Side-chain swaps in a minibinder against a MerR-type helix-turn-helix protein

The target was an HTH merR-type domain-containing protein from Limnohabitans planktonicus, possibly just one domain of it: MIGNLQAAAMSTPCMNKLSTPTLRIGQVALASGMSTASIRFYEQQGLLSPATRSSNGYRAYSAQDVERLRRIRTCRSLDMSIQEIQALLQVPGDSPTVCEVTSQVLLEHLEHVAHRIEELQELKSRLEALQGLCQHPVDAECPTQAAMGQMEASSKSRSSHHLRHL

The starting design was a helical minibinder of 76 residues: MRRSLEELLEYAREKYGEEAASFLEKVTEEDIIEYLISKRDYSEEEAEEIVSMLDYDFEEFQKMFYEEFIRDLDEL

Predicted starting complex, target first:
Amino acid sequence: MIGNLQAAAMSTPCMNKLSTPTLRIGQVALASGMSTASIRFYEQQGLLSPATRSSNGYRAYSAQDVERLRRIRTCRSLDMSIQEIQALLQVPGDSPTVCEVTSQVLLEHLEHVAHRIEELQELKSRLEALQGLCQHPVDAECPTQAAMGQMEASSKSRSSHHLRHL
Amino acid sequence: MRRSLEELLEYAREKYGEEAASFLEKVTEEDIIEYLISKRDYSEEEAEEIVSMLDYDFEEFQKMFYEEFIRDLDEL
């Protein structure tokens, strides 16, 4: 009985297609570790193929969609933008250029990360200098407050405000 | 302080861009049903019953959906 599932499958062709869309978005969320809202967002952004509809009208996803979402989740955990992920995922995995495109996208992202590290190190140094002023007061006024009034703001990009809330 | 639907949308647009805002503007009743099933542990029948109730407030569920989406992005 138990060992005969393969024999039953042999009499019913195409029963084990991993590309067959049979999963609902809640099952995909659990399997991929993503919220349903994020899955729908990535689908709308074109990072995932549009879901097909089951006979009952629900969105149906495949096991291949789960694997693609896991790759997207990994890229996001590396702080890659949607555009970088799009560039990475647009190349078919069997393309002869897939390694070259992947390497180029990753190298460009590494340069962005390195630049952010330099900016944070500069910020850290400016804060350390201000802290040092508080340890060497010369009169009743706080020299740290005076220095803050004279410091020029860094010419940082206004691309992300949340980087300053660390 | 409670943010309105418009305030949540503008927050998403300002912080995460027009693509995020456009996605939120397109949230449908079907997205709410799927949200209730997967996140709030409702059965399909319970979720469909909620959206069919006379006092159903689509806007309040939209706000819950928007808040979850924004929280996901904020935590990245």
């Amino acid at each position: 009985m138990i060992g005969n599932l393969q024999a039953a499958a042999m009499s019913t062709p195409c029963m084990n297609k991993l590309s067959t869309p049979t999963l609902r978005i809640g099952q995909v969320a659990l399997a991929s570790g993503m919220s349903t809202a994020s899955i729908r967002f990535y689908e709308q952004q074109g990072l995932l193929s549009p879901a097909t509809r089951s006979s009952n009208g629900y969105r149906a996803y495949s096991a291949q969609d789960v694997e693609r979402l896991r790759r997207i989740r990994t890229c996001r955990s590396l702080d890659m933008s949607i555009q970088e992920i799009q560039a990475l995922l647009q190349v078919p995995g069997d393309s002869p250029t897939v390694c070259e495109v992947t390497s180029q996208v990753l190298l460009e992202h590494l340069e962005h990360v390195a630049h952010r590290i330099e900016e944070l190190q500069e910020l850290k140094s400016r804060l350390e200098a201000l802290q040092g002023l508080c340890q060497h007061p010369v009169d009743a006024e706080c020299p740290t407050q005076a220095a803050m009034g004279q410091m020029e703001a860094s010419s940082k990009s206004r691309s992300s405000h949340h980087l300053r809330h660390l | 302080m409670r943010r309105s639907l418009e305030e949540l949308l503008e927050y998403a647009r300002e912080k995460y861009g027009e693509e995020a805002a456009s996605f939120l503007e397109k949230v449908t009743e079907e997205d709410i049903i799927e949200y209730l099933i997967s996140k709030r542990d409702y059965s399909e029948e319970e979720a469909e019953e909620i959206v069919s109730m006379l006092d159903y407030d689509f806007e309040e569920f939209q706000k819950m959906f928007y808040e979850e989406f924004i929280r996901d992005l904020d935590e990245l």

The site centered on a helical stretch of the target that included A37, S38, R40, F41 and Q44, with S35 just before it. Around this lay the target's R24, I25, R53, Y58, R59 and R76, and the tail from H162 to L166. The surface thus offered several positive charges as well as nonpolar patches.

All structures here were computed, as was every judgment of whether a change strengthened, weakened or preserved binding; nothing was measured. Each trial altered the working design, meaning the best one up to that point, and was compared with it. Swaps always refer to binder residues.

Trial 1 made K15N/F65Y/L76Q in the starting design. K15, in helix 1, had rested against the target's H162, F65 in helix 5 against its A37, and the terminal L76 had only grazed its R76. Carrying these swaps, the binder was predicted to interact far more strongly, and it became the working design. N15 hydrogen-bonded to H162, Y65 kept the contact with A37, and Q76 hydrogen-bonded to the target's R76. The binder's F23 also reached A37. Amides plausibly suited these polar partners better than lysine or leucine had, but no single swap could be credited.

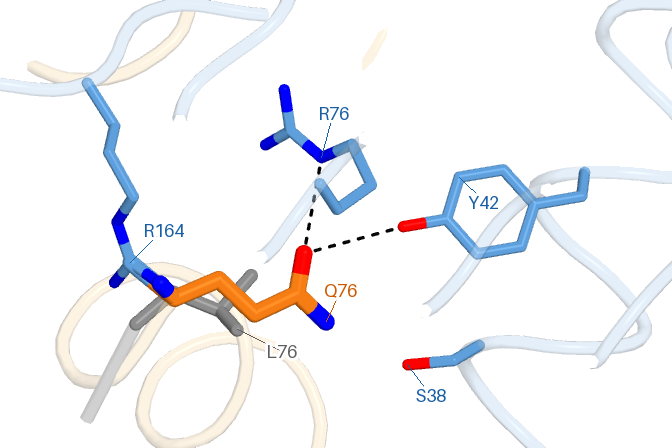
L76Q near the target's S38, Y42, R76 and R164, with the old side chain gray, the new one orange and target residues blue. Only one of the repeated predictions is pictured each time, with dashes for its possible hydrogen bonds; the text goes by what most predictions agree on, which may be fewer bonds.

Trial 2 made Y16H/A20V/L73Y. Y16 in helix 1 and L73 in helix 5 had both leaned on the target's L166, while A20 in helix 2 had brushed its F41 and L166. The swaps seemed to diminish predicted affinity sharply and were dropped. The binder shifted, and H16 held no lasting contact. V20 and Y73 met F41, and Y73 also touched the target's R76 and made a backbone hydrogen bond with it, while the bond from the binder's Q76 disappeared. The new contacts apparently did not repay that loss and the lost nonpolar cover on L166.

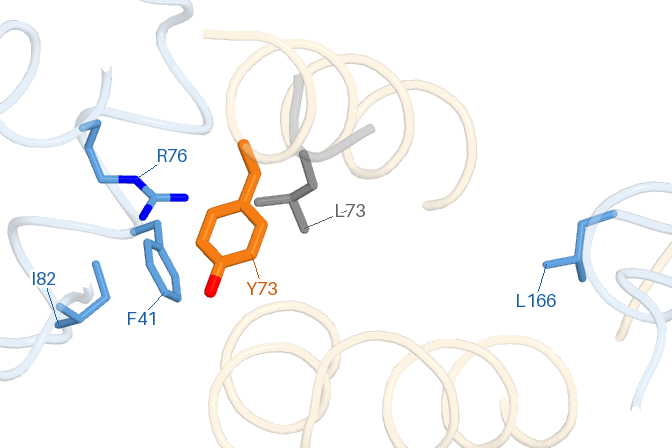
L73Y with the target's F41, R76, I82 and L166.

Trial 3 made E68L/D72Y/D74F, all in helix 5. E68 had lain against the target's S35, D72 had hydrogen-bonded to its S35 and S38, and D74 had skimmed its H162. The set hurt predicted binding badly and was discarded. The variant could not be placed reliably on the target. Aspartate is a compact acceptor for serine hydroxyls, so a bulky ring at 72 was a likely cause, although removing three acids near an arginine-rich surface may also have mattered.

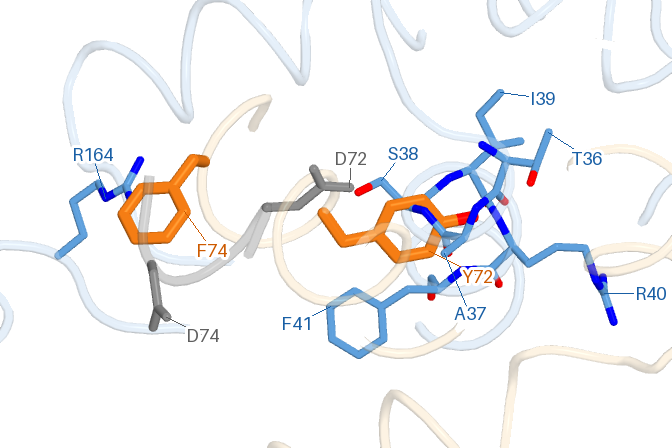
D74F and D72Y laid onto the earlier design's pose, with the target's T36 through F41 and R164.

Trial 4 made Y16H/E25K/Y42F. Of the original residues, only Y16 had a regular partner, the target's L166; the binder's E25 in helix 2 and Y42 in a loop had none. Placed in the working design, the swaps shifted predicted binding very unfavorably and were not kept. No dependable arrangement of the complex emerged. The recurrence of Y16H cast suspicion on the smaller, more polar histidine, without isolating it.

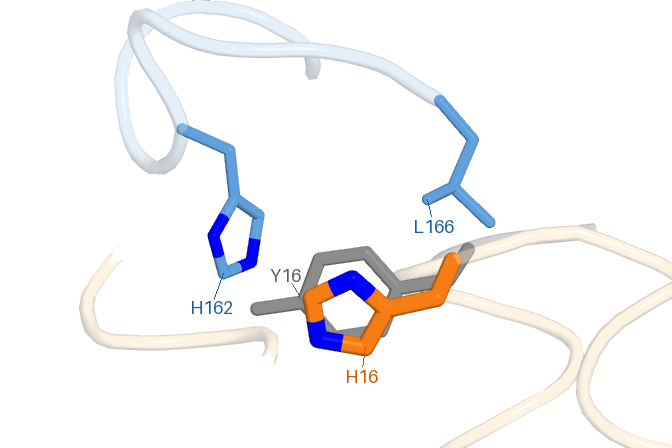
Y16H laid onto the earlier design's pose, with the target's H162 and L166.

Trial 5 made E30D/E34A/E44T. In helix 3, E30 had formed salt bridges with the target's R53 and R59, and E34 had bridged to R59 while lying against its I25. E44, in helix 4, had paired with the target's R24 and touched its Y58. The combination seemed to hurt modelled binding severely and was rejected. The binder's position became uncertain. Aspartate keeps the charge but shortens the reach, and alanine and threonine remove it altogether, so the pairing with the arginines probably suffered.

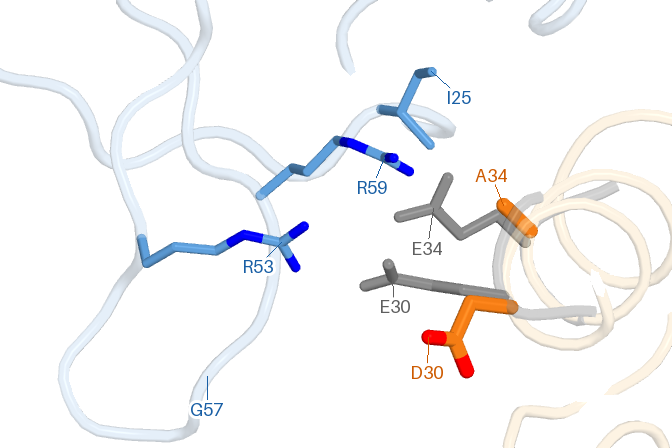
E30D and E34A laid onto the earlier design's pose, with the target's I25, R53, G57 and R59.

Trial 6 made E19V/E30H/E75K. E19, in helix 2, had lightly touched the target's F41 and Q45, E30 had paired with its R53 and R59, and E75 in helix 5 had no stable partner. As a result of the swaps, much predicted affinity was lost, and the working design stood. No trustworthy complex was obtained. A mostly neutral histidine cannot replace a carboxylate between arginines, which made E30H the likeliest contributor.

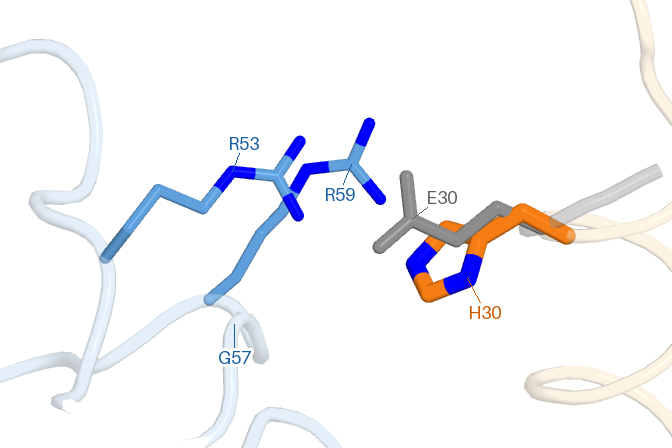
E30H laid onto the earlier design's pose, with the target's R53, G57 and R59.

Trial 7 made E14L/F23Y/Y35W. E14, in helix 1, had no regular contact, F23 in helix 2 had nestled among the target's A37, R40, F41 and Q44, and Y35 in helix 3 had grazed its T36. With these swaps the computed interaction was far weaker, and they were set aside. The binder found no well-defined placement. The snug site at 23 may have lacked room for a hydroxyl, or the larger tryptophan may have disturbed helix 3.

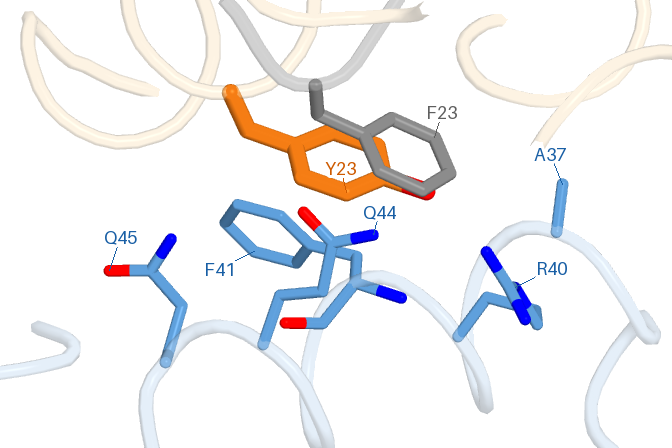
F23Y with the target's A37, R40, F41, Q44 and Q45.

Trial 8 made K39E alone, replacing a helix 3 lysine that had no persistent target contact. The swap seemed to leave predicted affinity about intact and was not adopted. E39 settled against the target's S35 and T36 and hydrogen-bonded to the T36 backbone. Elsewhere the binder's A20, F69 and D72 gained contacts with the target's F41, S38 and M34, respectively, but Y16 and L73 left its L166, and F23 left its A37. Gains and losses may have cancelled.

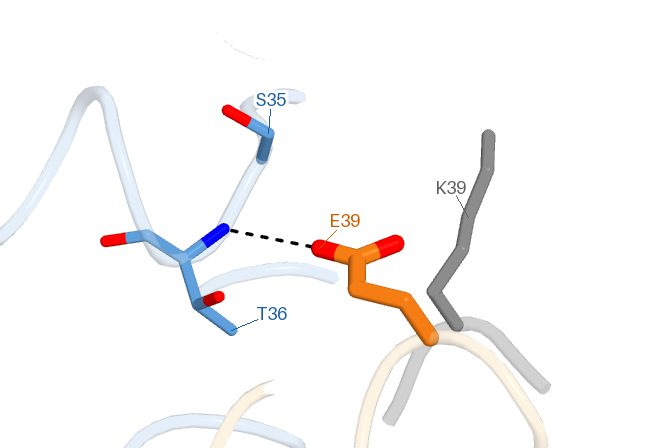
K39E with the target's S35 and T36.

Trial 9 made Q62K, at a helix 5 position with no consistent target partner. This lone swap hurt predicted binding greatly and was discarded. The complex could no longer be modelled with confidence. The contacts did not explain the result, though added positive charge facing a basic target was one possibility.

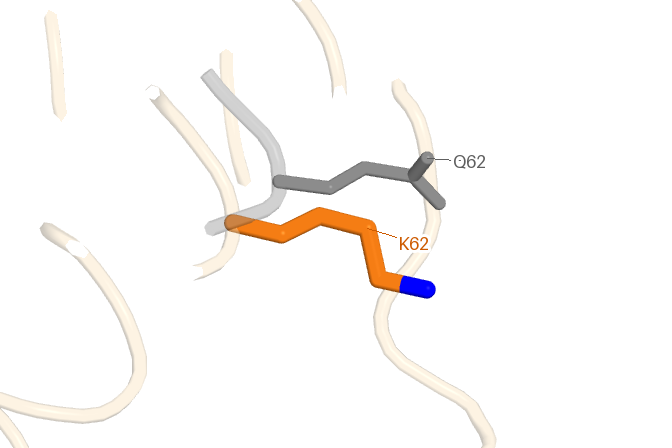
Q62K, with no target residue close enough to be drawn.

Trial 10 made E34Q/Y35H/F69L. E34 had engaged the target's I25 and R59, Y35 had brushed its T36, and F69 in helix 5 had pressed against its A37 and F41. In the working design, the swaps moved predicted binding steeply downward and were dropped. The binder's placement was unresolved. Glutamine keeps the shape of glutamate but cannot form a salt bridge, and leucine offers F41 less surface than an aromatic ring. Either loss, or the change at 35, could have been responsible.

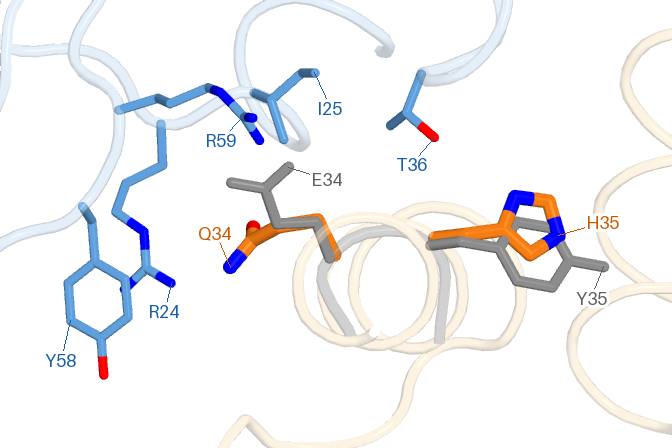
E34Q and Y35H laid onto the earlier design's pose, with the target's R24, I25, T36, Y58 and R59.

Trial 11 made S38G in helix 3, where the binder's serine had only skimmed the target's G26 and T36. The swap seemed to do serious harm to modelled binding and was not retained. G38 still grazed G26, but the binder moved, and its L73 lost the target's L166. Glycine tends to destabilize helices, so it may have loosened the one presenting the acids E30, D31 and E34.

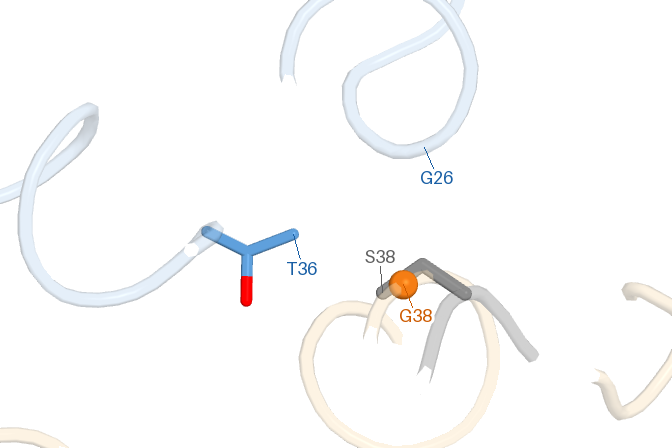
S38G with the target's G26 and T36.

Trial 12 made F58Y in helix 5, where the phenylalanine had no lasting contact with the target. As a result, predicted affinity was plainly gained, and this variant became the working design. The binder's Y58 had no lasting target contact either, so the contacts left the gain unexplained. An effect on the binder's own fold was conceivable.

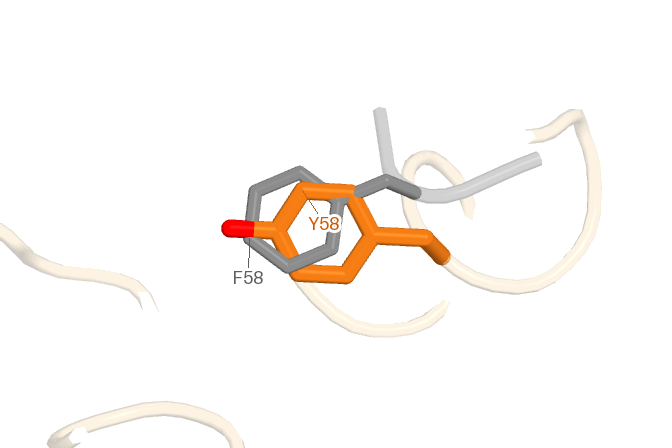
F58Y, with no target residue near enough to be drawn.

Trial 13 made E19D/I33V/Y56D. E19 had glanced off the target's F41, Q45 and L166, while I33 in helix 3 and Y56 in helix 5 had no regular partners. Carrying these swaps, the binder roughly matched the working design in predicted binding and did not replace it. D19 rested on Q45, and V33 and D56 stayed out of steady contact. These positions appeared peripheral enough to accept the smaller side chains.

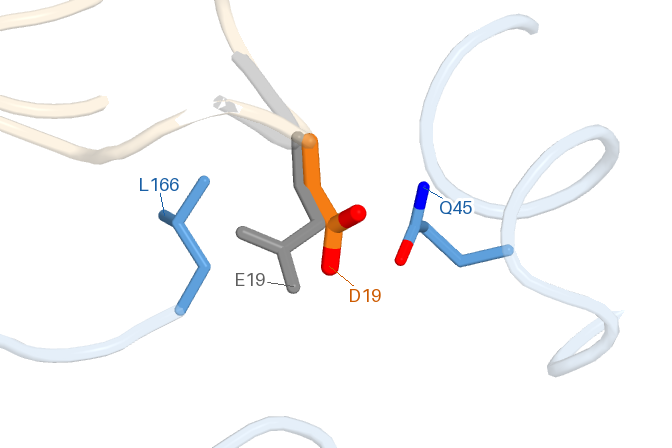
E19D with the target's Q45 and L166.

Trial 14 made Y16D alone, replacing the ring that lay on the target's L166. The swap seemed to diminish predicted affinity drastically and was rejected. No reliable binding position remained. This isolated position 16 and agreed with both histidine variants: a large aromatic side chain probably suited the leucine, and perhaps the binder's own packing, better than a smaller polar one.

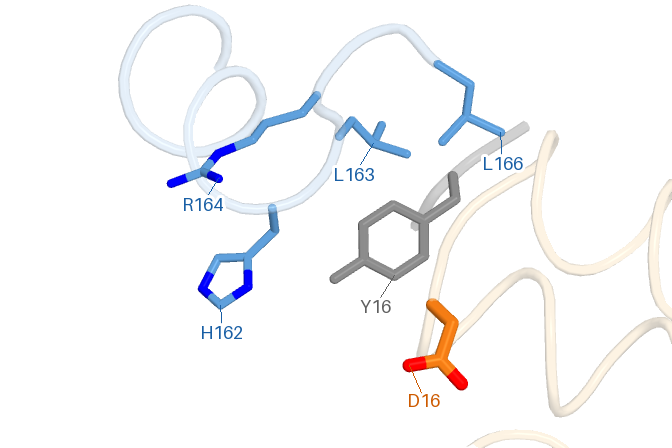
Y16D laid onto the earlier design's pose, with the target's H162, L163, R164 and L166.

Trial 15 made E19Q/F23Y/Y35K. E19 and Y35 had made only light contacts, the former with the target's F41, Q45 and L166 and the latter with its T36. F23 had sat among its A37, R40, F41 and Q44. The set hurt predicted binding heavily and was not carried forward. The placement was again doubtful. Crowding by the hydroxyl at 23 remained plausible, but as in trial 7, Y35 had changed too.

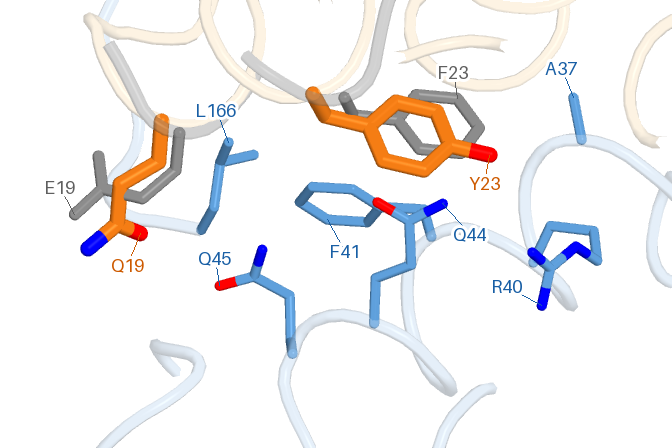
F23Y and E19Q laid onto the earlier design's pose, with the target's A37, R40, F41, Q44, Q45 and L166.

Trial 16 made S4N/E19D/K39E. S4, in a loop, and K39 had lacked steady partners, and E19 had brushed the target's F41, Q45 and L166. The swaps left predicted binding about where it was, and the working design stayed. N4 made no steady contact, D19 met the target's Q45, and E39 lay against its S35 and T36, hydrogen-bonding to the side chain and backbone of T36. Meanwhile the binder's E34 switched its salt bridge from the target's R59 to R24, and L73 lost L166. The interface seemed to have traded contacts without net benefit.

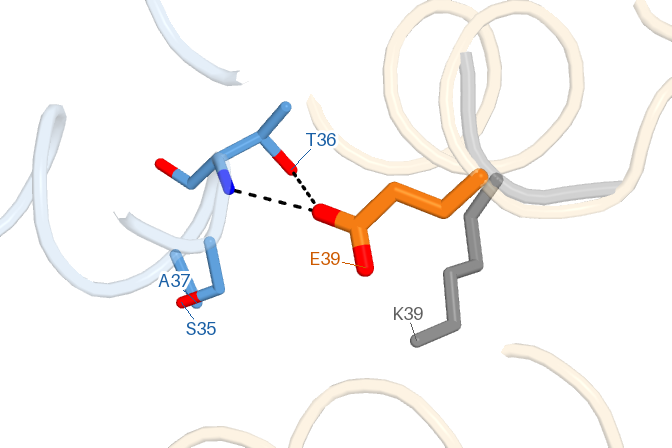
K39E with the target's S35, T36 and A37.

Trial 17 made G17K/Y35F/F69W. G17, in a loop, had grazed the target's L163, Y35 had grazed its T36, and F69 had covered its A37 and F41. The trio seemed to hurt computed binding a great deal and was dropped. The binder had no convincing placement. Tryptophan may have been too large at 69, just as leucine may have been too small. However, both had come with a swap at 35, and here the loop also lost a flexible glycine.

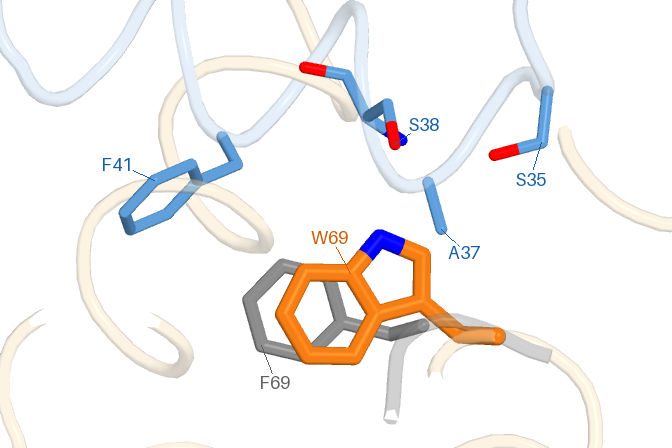
F69W laid onto the earlier design's pose, with the target's S35, A37, S38 and F41.

Trial 18 made K39E alone, now with F58Y present; the lysine still had no steady partner. Predicted affinity was neither appreciably gained nor lost, and the swap was not kept. E39 touched the target's T36 and hydrogen-bonded to its side chain and backbone, while the binder's E34 again left R59 for R24. As before, new hydrogen bonds came with a rearrangement elsewhere, which may have offset them.

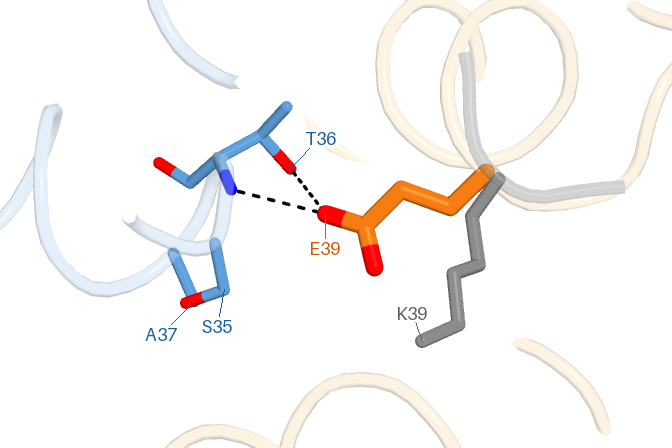
K39E beside the target's S35, T36 and A37.

The best design overall came from trial 12 and carried K15N/F58Y/F65Y/L76Q. It was predicted to bind far better than the start, with a confidently modelled interface: MRRSLEELLEYARENYGEEAASFLEKVTEEDIIEYLISKRDYSEEEAEEIVSMLDYDYEEFQKMYYEEFIRDLDEQ

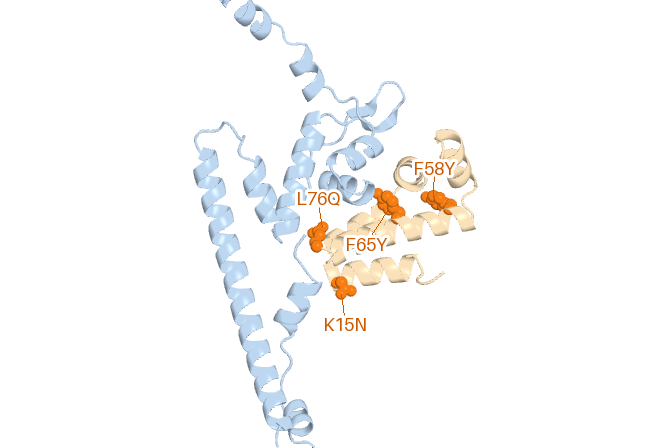
The whole final complex, target pale blue and binder pale orange, with side chains that differ from the start as orange spheres.

The predictions favored a binder that met the target's arginines with acids: E30 for R53 and R59, D31 for R40 and R59, E34 for R59, and E44 for R24. They favored aromatic rings over the target's A37 and F41, supplied by F23 and F69, with Y65 also on A37. The target's L166 was best covered by Y16 and L73, and Y16 had the support of a single swap. At the polar edge, the favored arrangement had E68 beside the target's S35, D72 bonding to its S35 and S38, and Q76 bonding to its R76. N15 and Y58 belonged to the favored binder too, though neither was among its steady contacts in the final model.

The predictions most directly disfavored aspartate at binder position 16, glycine at 38 and lysine at 62. On the weaker evidence of combined swaps, they also argued against shortening or neutralizing the arginine-facing acids, resizing F23 or F69, putting rings at 72 or 73, and replacing Y35. Aspartate at 19 and glutamate at 39 were tolerated, but their added contacts brought no clear gain in predicted binding.